The target is the UPF0225 protein F9K25_04390 from Pseudomonadota.

Target sequence: MNAGSACPCDLGKAYAACCGPYLDHAQRPATAEALMRSRYSGYVLARKDYLLRTWHESTRPGALDLNDAGTVRWLGLKILRTEAGGPDDARGVVEFVARYKVGGKAHRLHETSRFVREGGQWFYLDGA

Starting minibinder sequence: QSAEDRVWELLEKNPELLRKVMKEVKSFGILGPMQSHPMIVMLIEKNAEDPEFLDELEEEVEEMSSSEARRFMRRLRRKAKELQ

All structures here are computed models, and every binding outcome is a prediction drawn from them rather than a measurement.

What happens when the starting binder takes P38A+E45Q, both in its third helix?

Result: The mutant comes out ahead in the prediction and becomes the best design so far. A38 still touches target V72 and Y100 but gives up proline's contact with W74. Q45 keeps the hydrogen bond to target H107 and adds one to the backbone of V102. Alanine generally suits a helix, and glutamine can donate a hydrogen bond where glutamate cannot, so either mutation may contribute.

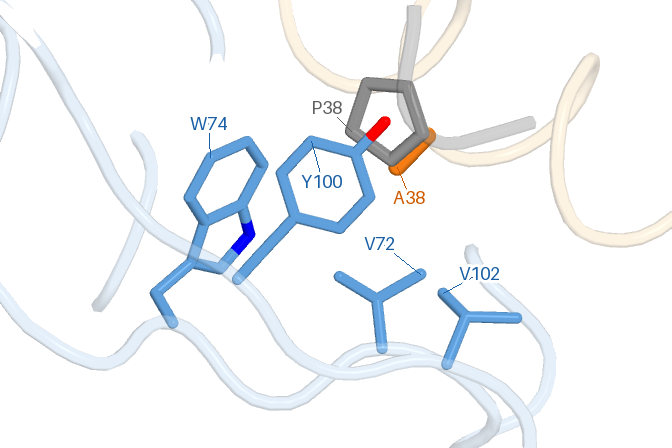
Binder P38A beside target V72, W74, Y100 and V102, with the old side chain gray, the new one orange and target residues blue. Throughout, dashed lines are the polar contacts of just the one model drawn; the description keeps to bonds found in a majority of the models.

How does I30V+Q35R fare, changing helix 3 and the loop before it?

Result: It underperforms badly in silico and is dropped. V30 keeps isoleucine's contacts, while R35 adds a salt bridge to target D68 and hydrogen bonds to the backbones of Y43 and L66. However, binder G32 loses its backbone hydrogen bond with target D65, and binder P33 leaves target Y43. Accommodating arginine may disturb its neighbors.

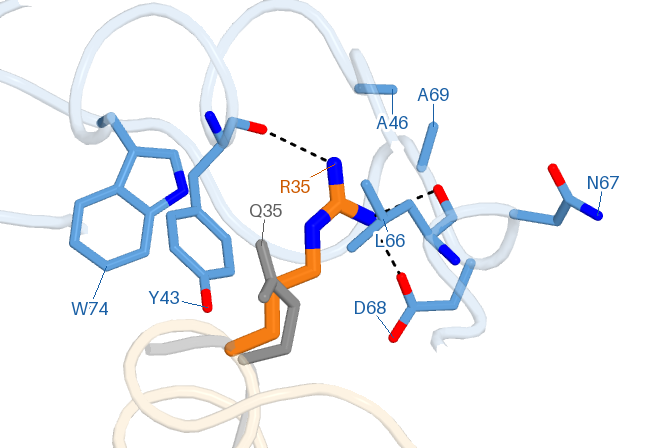
Binder Q35R among target Y43, L66, D68 and W74.

What about I30E+L43F, a charge in that loop and an aromatic ring in helix 3?

Result: The predicted effect is positive, and both mutations are carried forward. Like isoleucine, E30 rests against target A63 and bonds backbone to backbone with D65. Binder position 43 has no stable target contact before or after. Binder F28 now reaches target A69, but the contacts at the mutated positions do not explain the gain.

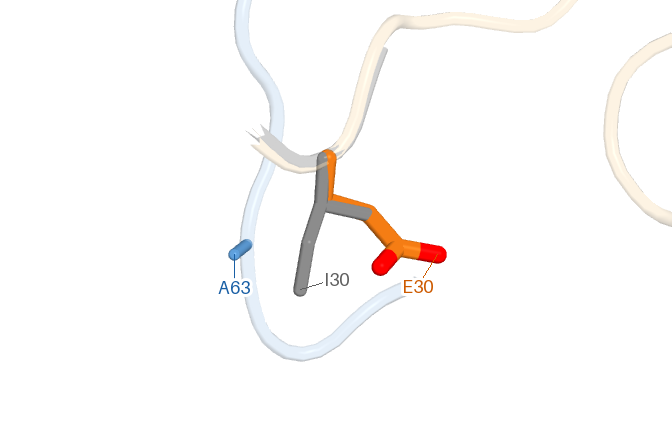
Binder I30E next to target A63.

How does helix 3 respond to M39Q+V41L?

Result: This mutant is far inferior by the score to the best design so far. Glutamine loses methionine's contact with target D68, and binder F28 parts from target A69. L41 touches target Y100 and H107, as valine does. The polar residue at 39 is a plausible cause, though the pair does not isolate it.

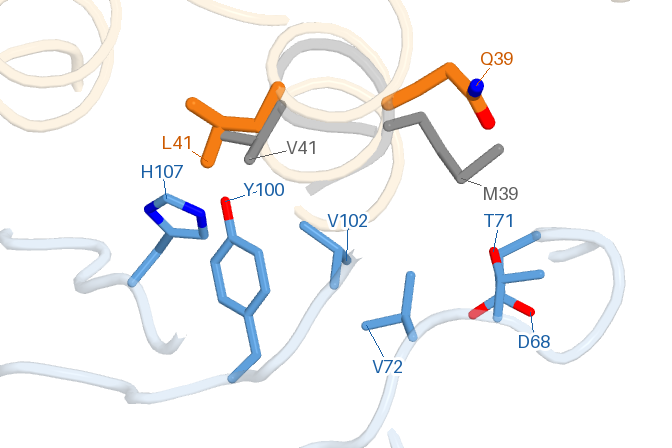
Binder M39Q+V41L with target D68, T71, Y100 and H107.

What do the neighboring loop mutations E30L+L31I do?

Result: They are predicted to impair binding and are not kept. L30 preserves the backbone bond with target D65 but loses A63. I31 only grazes target D65 and N67, whereas leucine sits against D65. Isoleucine branches closer to the backbone, which may suit this loop less well.

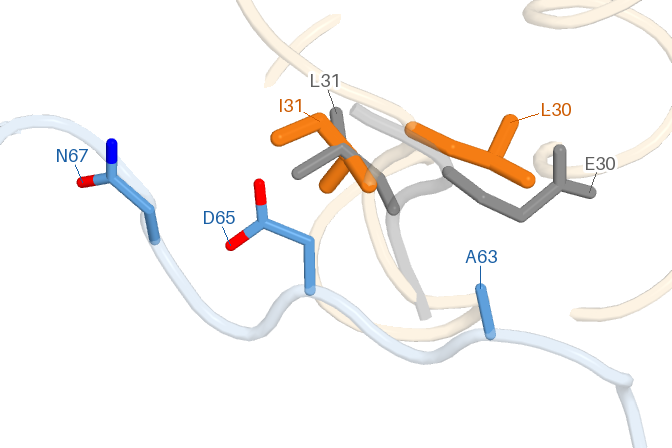
Binder E30L+L31I alongside target A63, D65 and N67.

What follows from G29Y+Q45R, with larger residues in the loop and helix 3?

Result: The prediction is about level, so the best design so far stays. Y29 loses glycine's backbone hydrogen bond to target D65. R45 trades target V102 and H107 for a bond to the G103 backbone, and lies near the like charge of K105. A new hydrogen bond from binder S67 to target Y124 may offset some of the cost.

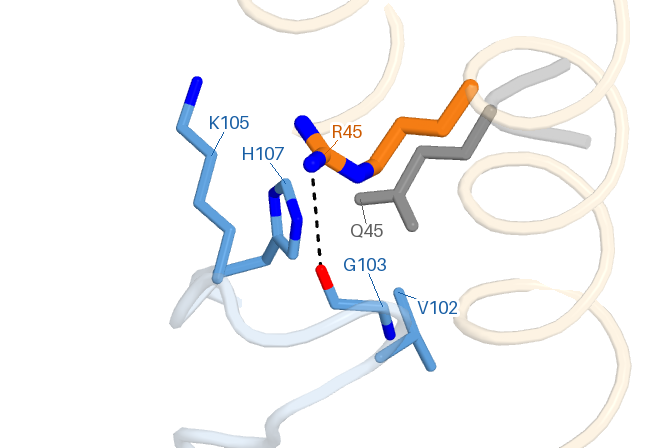
Binder Q45R near target V102, G103, K105 and H107.

Where does L31R+M34L+R70Y land, spanning the loop and helices 3 and 5?

Result: It comes out far behind in the prediction. R31 forms a salt bridge with target D65, but binder G29 and G32 lose their backbone bonds to that residue. L34 retains methionine's aromatic partners and adds target F96, while Y70, like arginine, only brushes target P61. The salt bridge may be a poor exchange for the loop's backbone bonds.

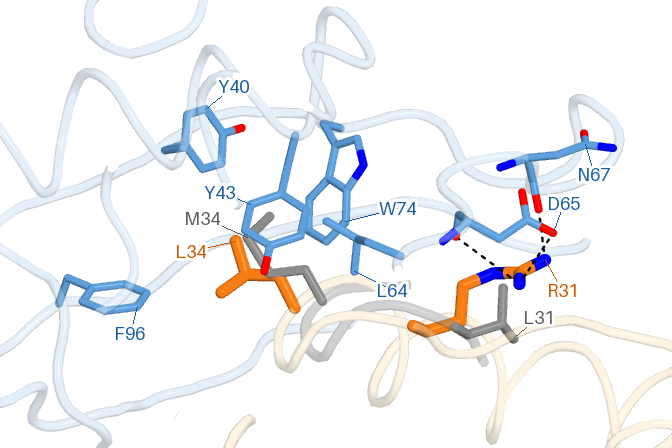
Binder L31R+M34L with target Y40, Y43, D65, N67, W74 and F96.

What is the effect of M22A+V41A+M42Y, in helices 2 and 3?

Result: The mutant outperforms the best design so far in silico and replaces it. Y42 extends methionine's contact with target V102 to T71 and G103, and the smaller A41 still meets target Y100 and H107. Binder M39 shifts from target D68 to T71, while binder position 22 makes no lasting contact either way. Broader coverage by the tyrosine ring could explain the gain, but it is not tested alone.

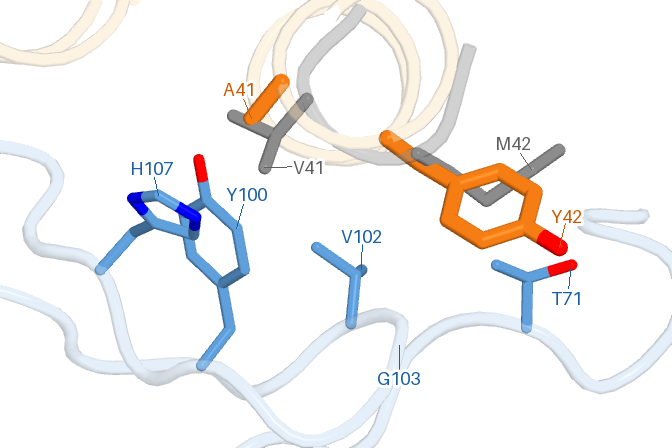
Binder V41A+M42Y against target T71, Y100, V102, G103 and H107.

How does M39F+L54M compare, exchanging hydrophobic residues in helices 3 and 4?

Result: The predicted effect is negative, and the pair is set aside. F39 touches target D68 and V72 as well as T71, but binder F28 loses target D68 and A69, and binder G29 loses its bond to target D65. Binder position 54 stays at the fringe of target K105. The new ring may compete with the binder's own loop for space.

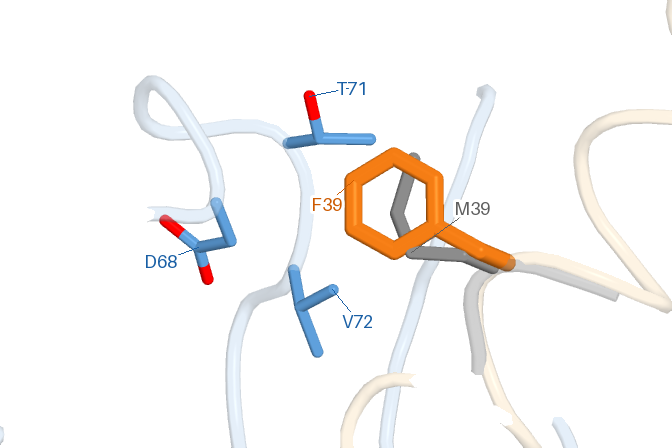
Binder M39F beside target D68, T71 and V72.

What happens with S66H+R70E in helix 5?

Result: The pair is predicted to impair binding greatly. H66 keeps serine's hydrogen bonds to target E111 but leaves L109 and meets Y43 and Y124. E70 barely reaches target P61, which arginine lies against. Binder G29 and E30 also lose contacts, so the larger residue or the charge reversal may shift how the binder sits.

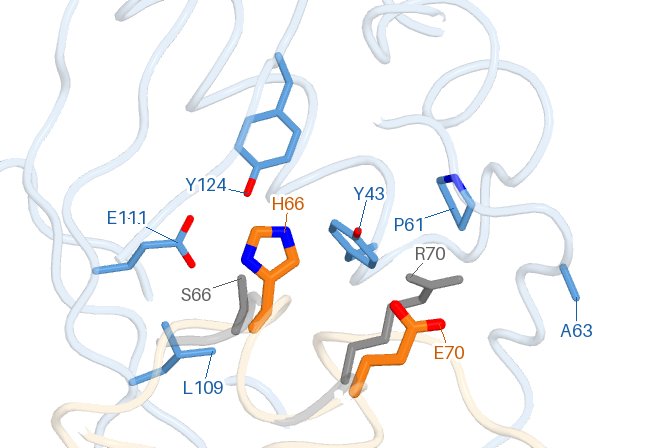
Binder S66H+R70E with target Y43, P61, L109, E111 and Y124.

What about M39R+Y42K+L54I, which adds positive charges to helix 3 and alters helix 4?

Result: By the score, it is markedly inferior. R39 swaps target T71 for a salt bridge with D68. K42 retains only target V102 among tyrosine's partners, and I54 has no stable contact. Binder G32 also loses its bond with target D65. Flexible, charged side chains probably cover the patch around target T71 less well than methionine and tyrosine.

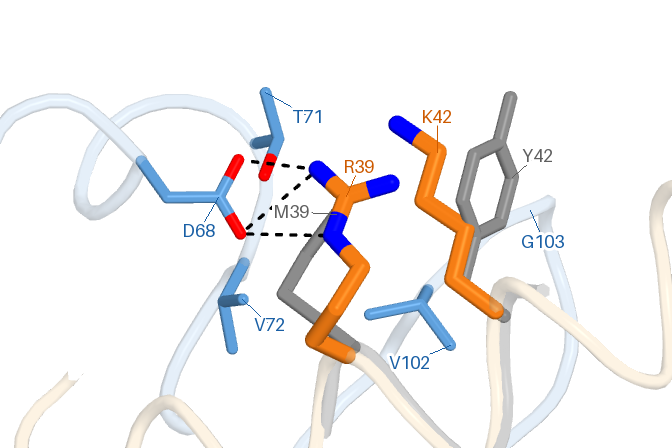
Binder M39R+Y42K near target D68, T71, V102 and G103.

How do the loop and helix 3 take the hydrophobic set E30M+M34F+A41L?

Result: Predicted binding is essentially unchanged, and the set is not adopted. M30 and L41 keep their predecessors' partners, while F34 adds target F96 to Y40, Y43, W74 and L109. These positions seem to allow some variety, although opposing effects could cancel. Leucine's tolerance here also points toward M39Q as the trouble in M39Q+V41L.

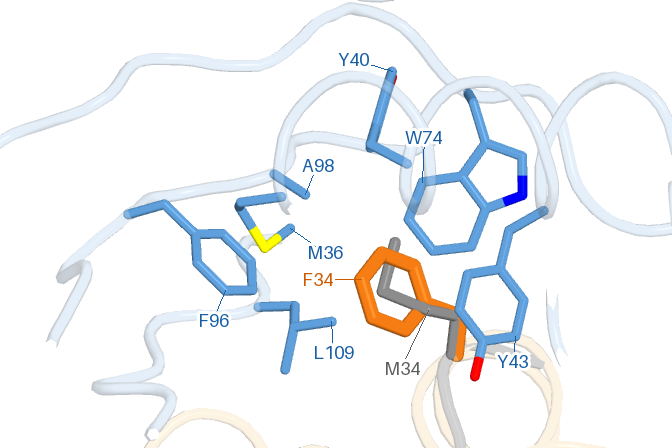
Binder M34F among target Y40, Y43, W74, F96 and L109.

What comes of Q35A+D55E, shortening a side chain in helix 3 and lengthening one in helix 4?

Result: The mutant underperforms in silico. A35 loses glutamine's contact with target L66, and E55 loses aspartate's marginal contact with target K105. In the binder's loop, F28, E30 and G32 all give up interactions, suggesting that Q35 may help seat that loop.

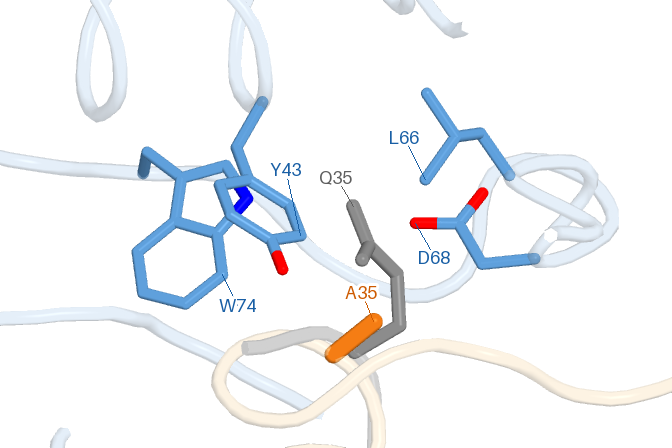
Binder Q35A with target Y43, L66, D68 and W74.

How does P33V+A38M+Q45H fare, spread along helix 3?

Result: The predicted effect is strongly negative. V33 stays against target W55 but meets Y43 through a backbone hydrogen bond in place of packing. M38 reaches target W74, and H45 bonds to the backbone of target G103 instead of V102. Binder G32 and M39 lose target D65 and T71, respectively. Extra bulk at 38 may displace the helix, though the other mutations could share the blame.

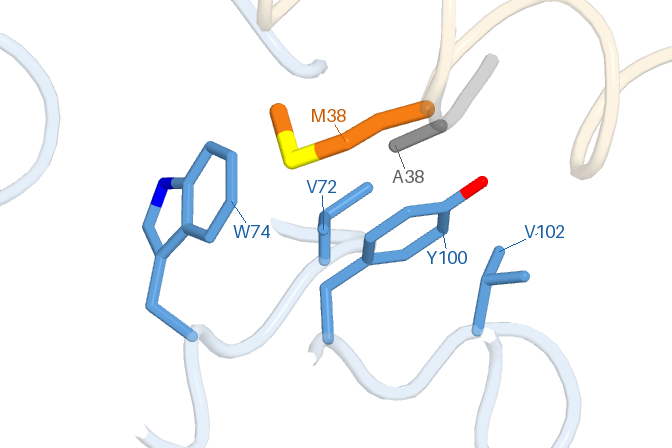
Binder A38M facing target V72, W74, Y100 and V102.

What does G32V+S66N do to two small residues in the loop and helix 5?

Result: The mutant falls well behind in the prediction. V32 touches target Y43, L64 and L66 but forfeits glycine's backbone bond with D65. N66 preserves serine's interactions with target L109 and E111. Suspicion therefore falls on valine, which may be unable to adopt the backbone shape that glycine allows.

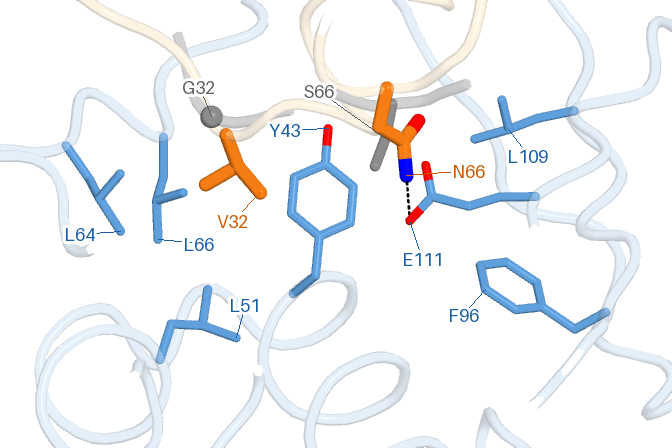
Binder G32V+S66N with target Y43, L64, L66, L109 and E111.

Where does A38W+Q45D, again in helix 3, leave the design?

Result: It is far inferior by the score. W38 adds target Y43, W74 and V102 and a hydrogen bond to T71, yet binder G32, P33 and M39 all lose contacts. D45, short and unable to donate a side-chain hydrogen bond, loses the bond to target V102. As with methionine, a large residue at 38 may gain contacts at its neighbors' expense.

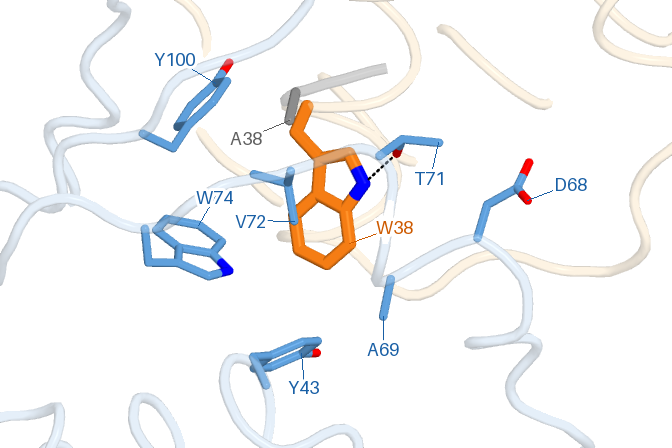
Binder A38W among target Y43, T71, V72, W74 and Y100.

What is the outcome of Q35Y+R70L, in helices 3 and 5?

Result: The pair is predicted to impair binding and is not kept. Y35 retains target L66, spreads over D68, A69 and V72, and bonds to the backbones of D68 and A69. L70 loses target P61, binder G32 its bond with target D65, and binder P33 its contact with target Y43. The G32 and P33 losses echo the Q35R mutant, hinting that larger residues at 35 crowd this region.

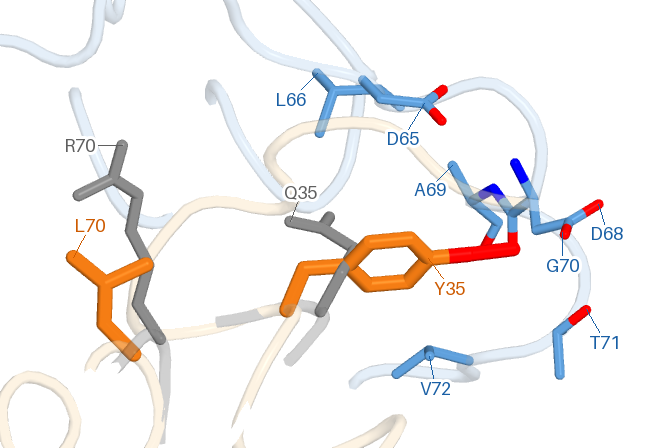
Binder Q35Y+R70L with target D65, L66, D68, A69 and V72.

The best design overall carries M22A+I30E+P38A+V41A+M42Y+L43F+E45Q. It comes out far ahead of the start in the prediction, and its interface is modeled with confidence.

Final sequence: QSAEDRVWELLEKNPELLRKVAKEVKSFGELGPMQSHAMIAYFIQKNAEDPEFLDELEEEVEEMSSSEARRFMRRLRRKAKELQ

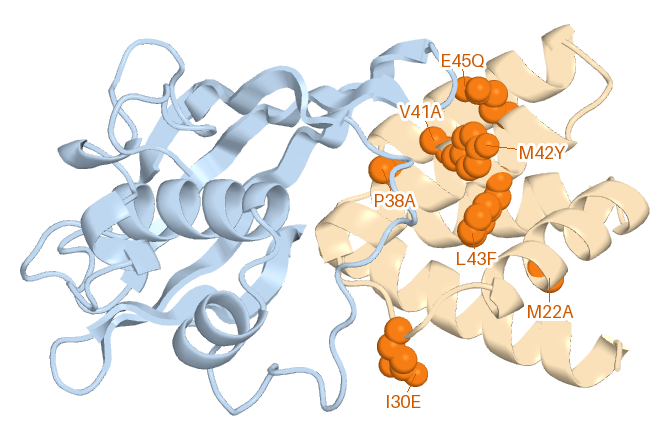
The whole final complex, with the target pale blue, the binder pale orange and side chains that differ from the start as orange spheres.

What, then, does this target want from a binder? The predictions favor a loop whose backbone, at G29, E30 and G32, hydrogen bonds to target D65, with glycine kept at 32 and the ring of F28 against target D68 and A69. In helix 3, they favor P33 beside target Y43 and W55, a hydrophobic residue at 34 among target Y40, Y43 and W74, and H37 bonded to target Y100. Glutamine at 35, a small residue at 38, methionine at 39, a nonpolar residue at 41, tyrosine at 42 and glutamine at 45 complete that face. Farther along, acidic E58 and E62 meet target K105 and H107, small polar S66 bonds to target E111, and R70 rests on target P61.

Because the mutations come in groups, these preferences are inferences. The predictions argue against bulk at binder positions 32, 38 and 66, replacing Q35 or M39, and placing positive charges at 39 and 42 together. Above all, they disfavor new salt bridges or wider side-chain contacts that come at the cost of the backbone bond between binder G32 and target D65.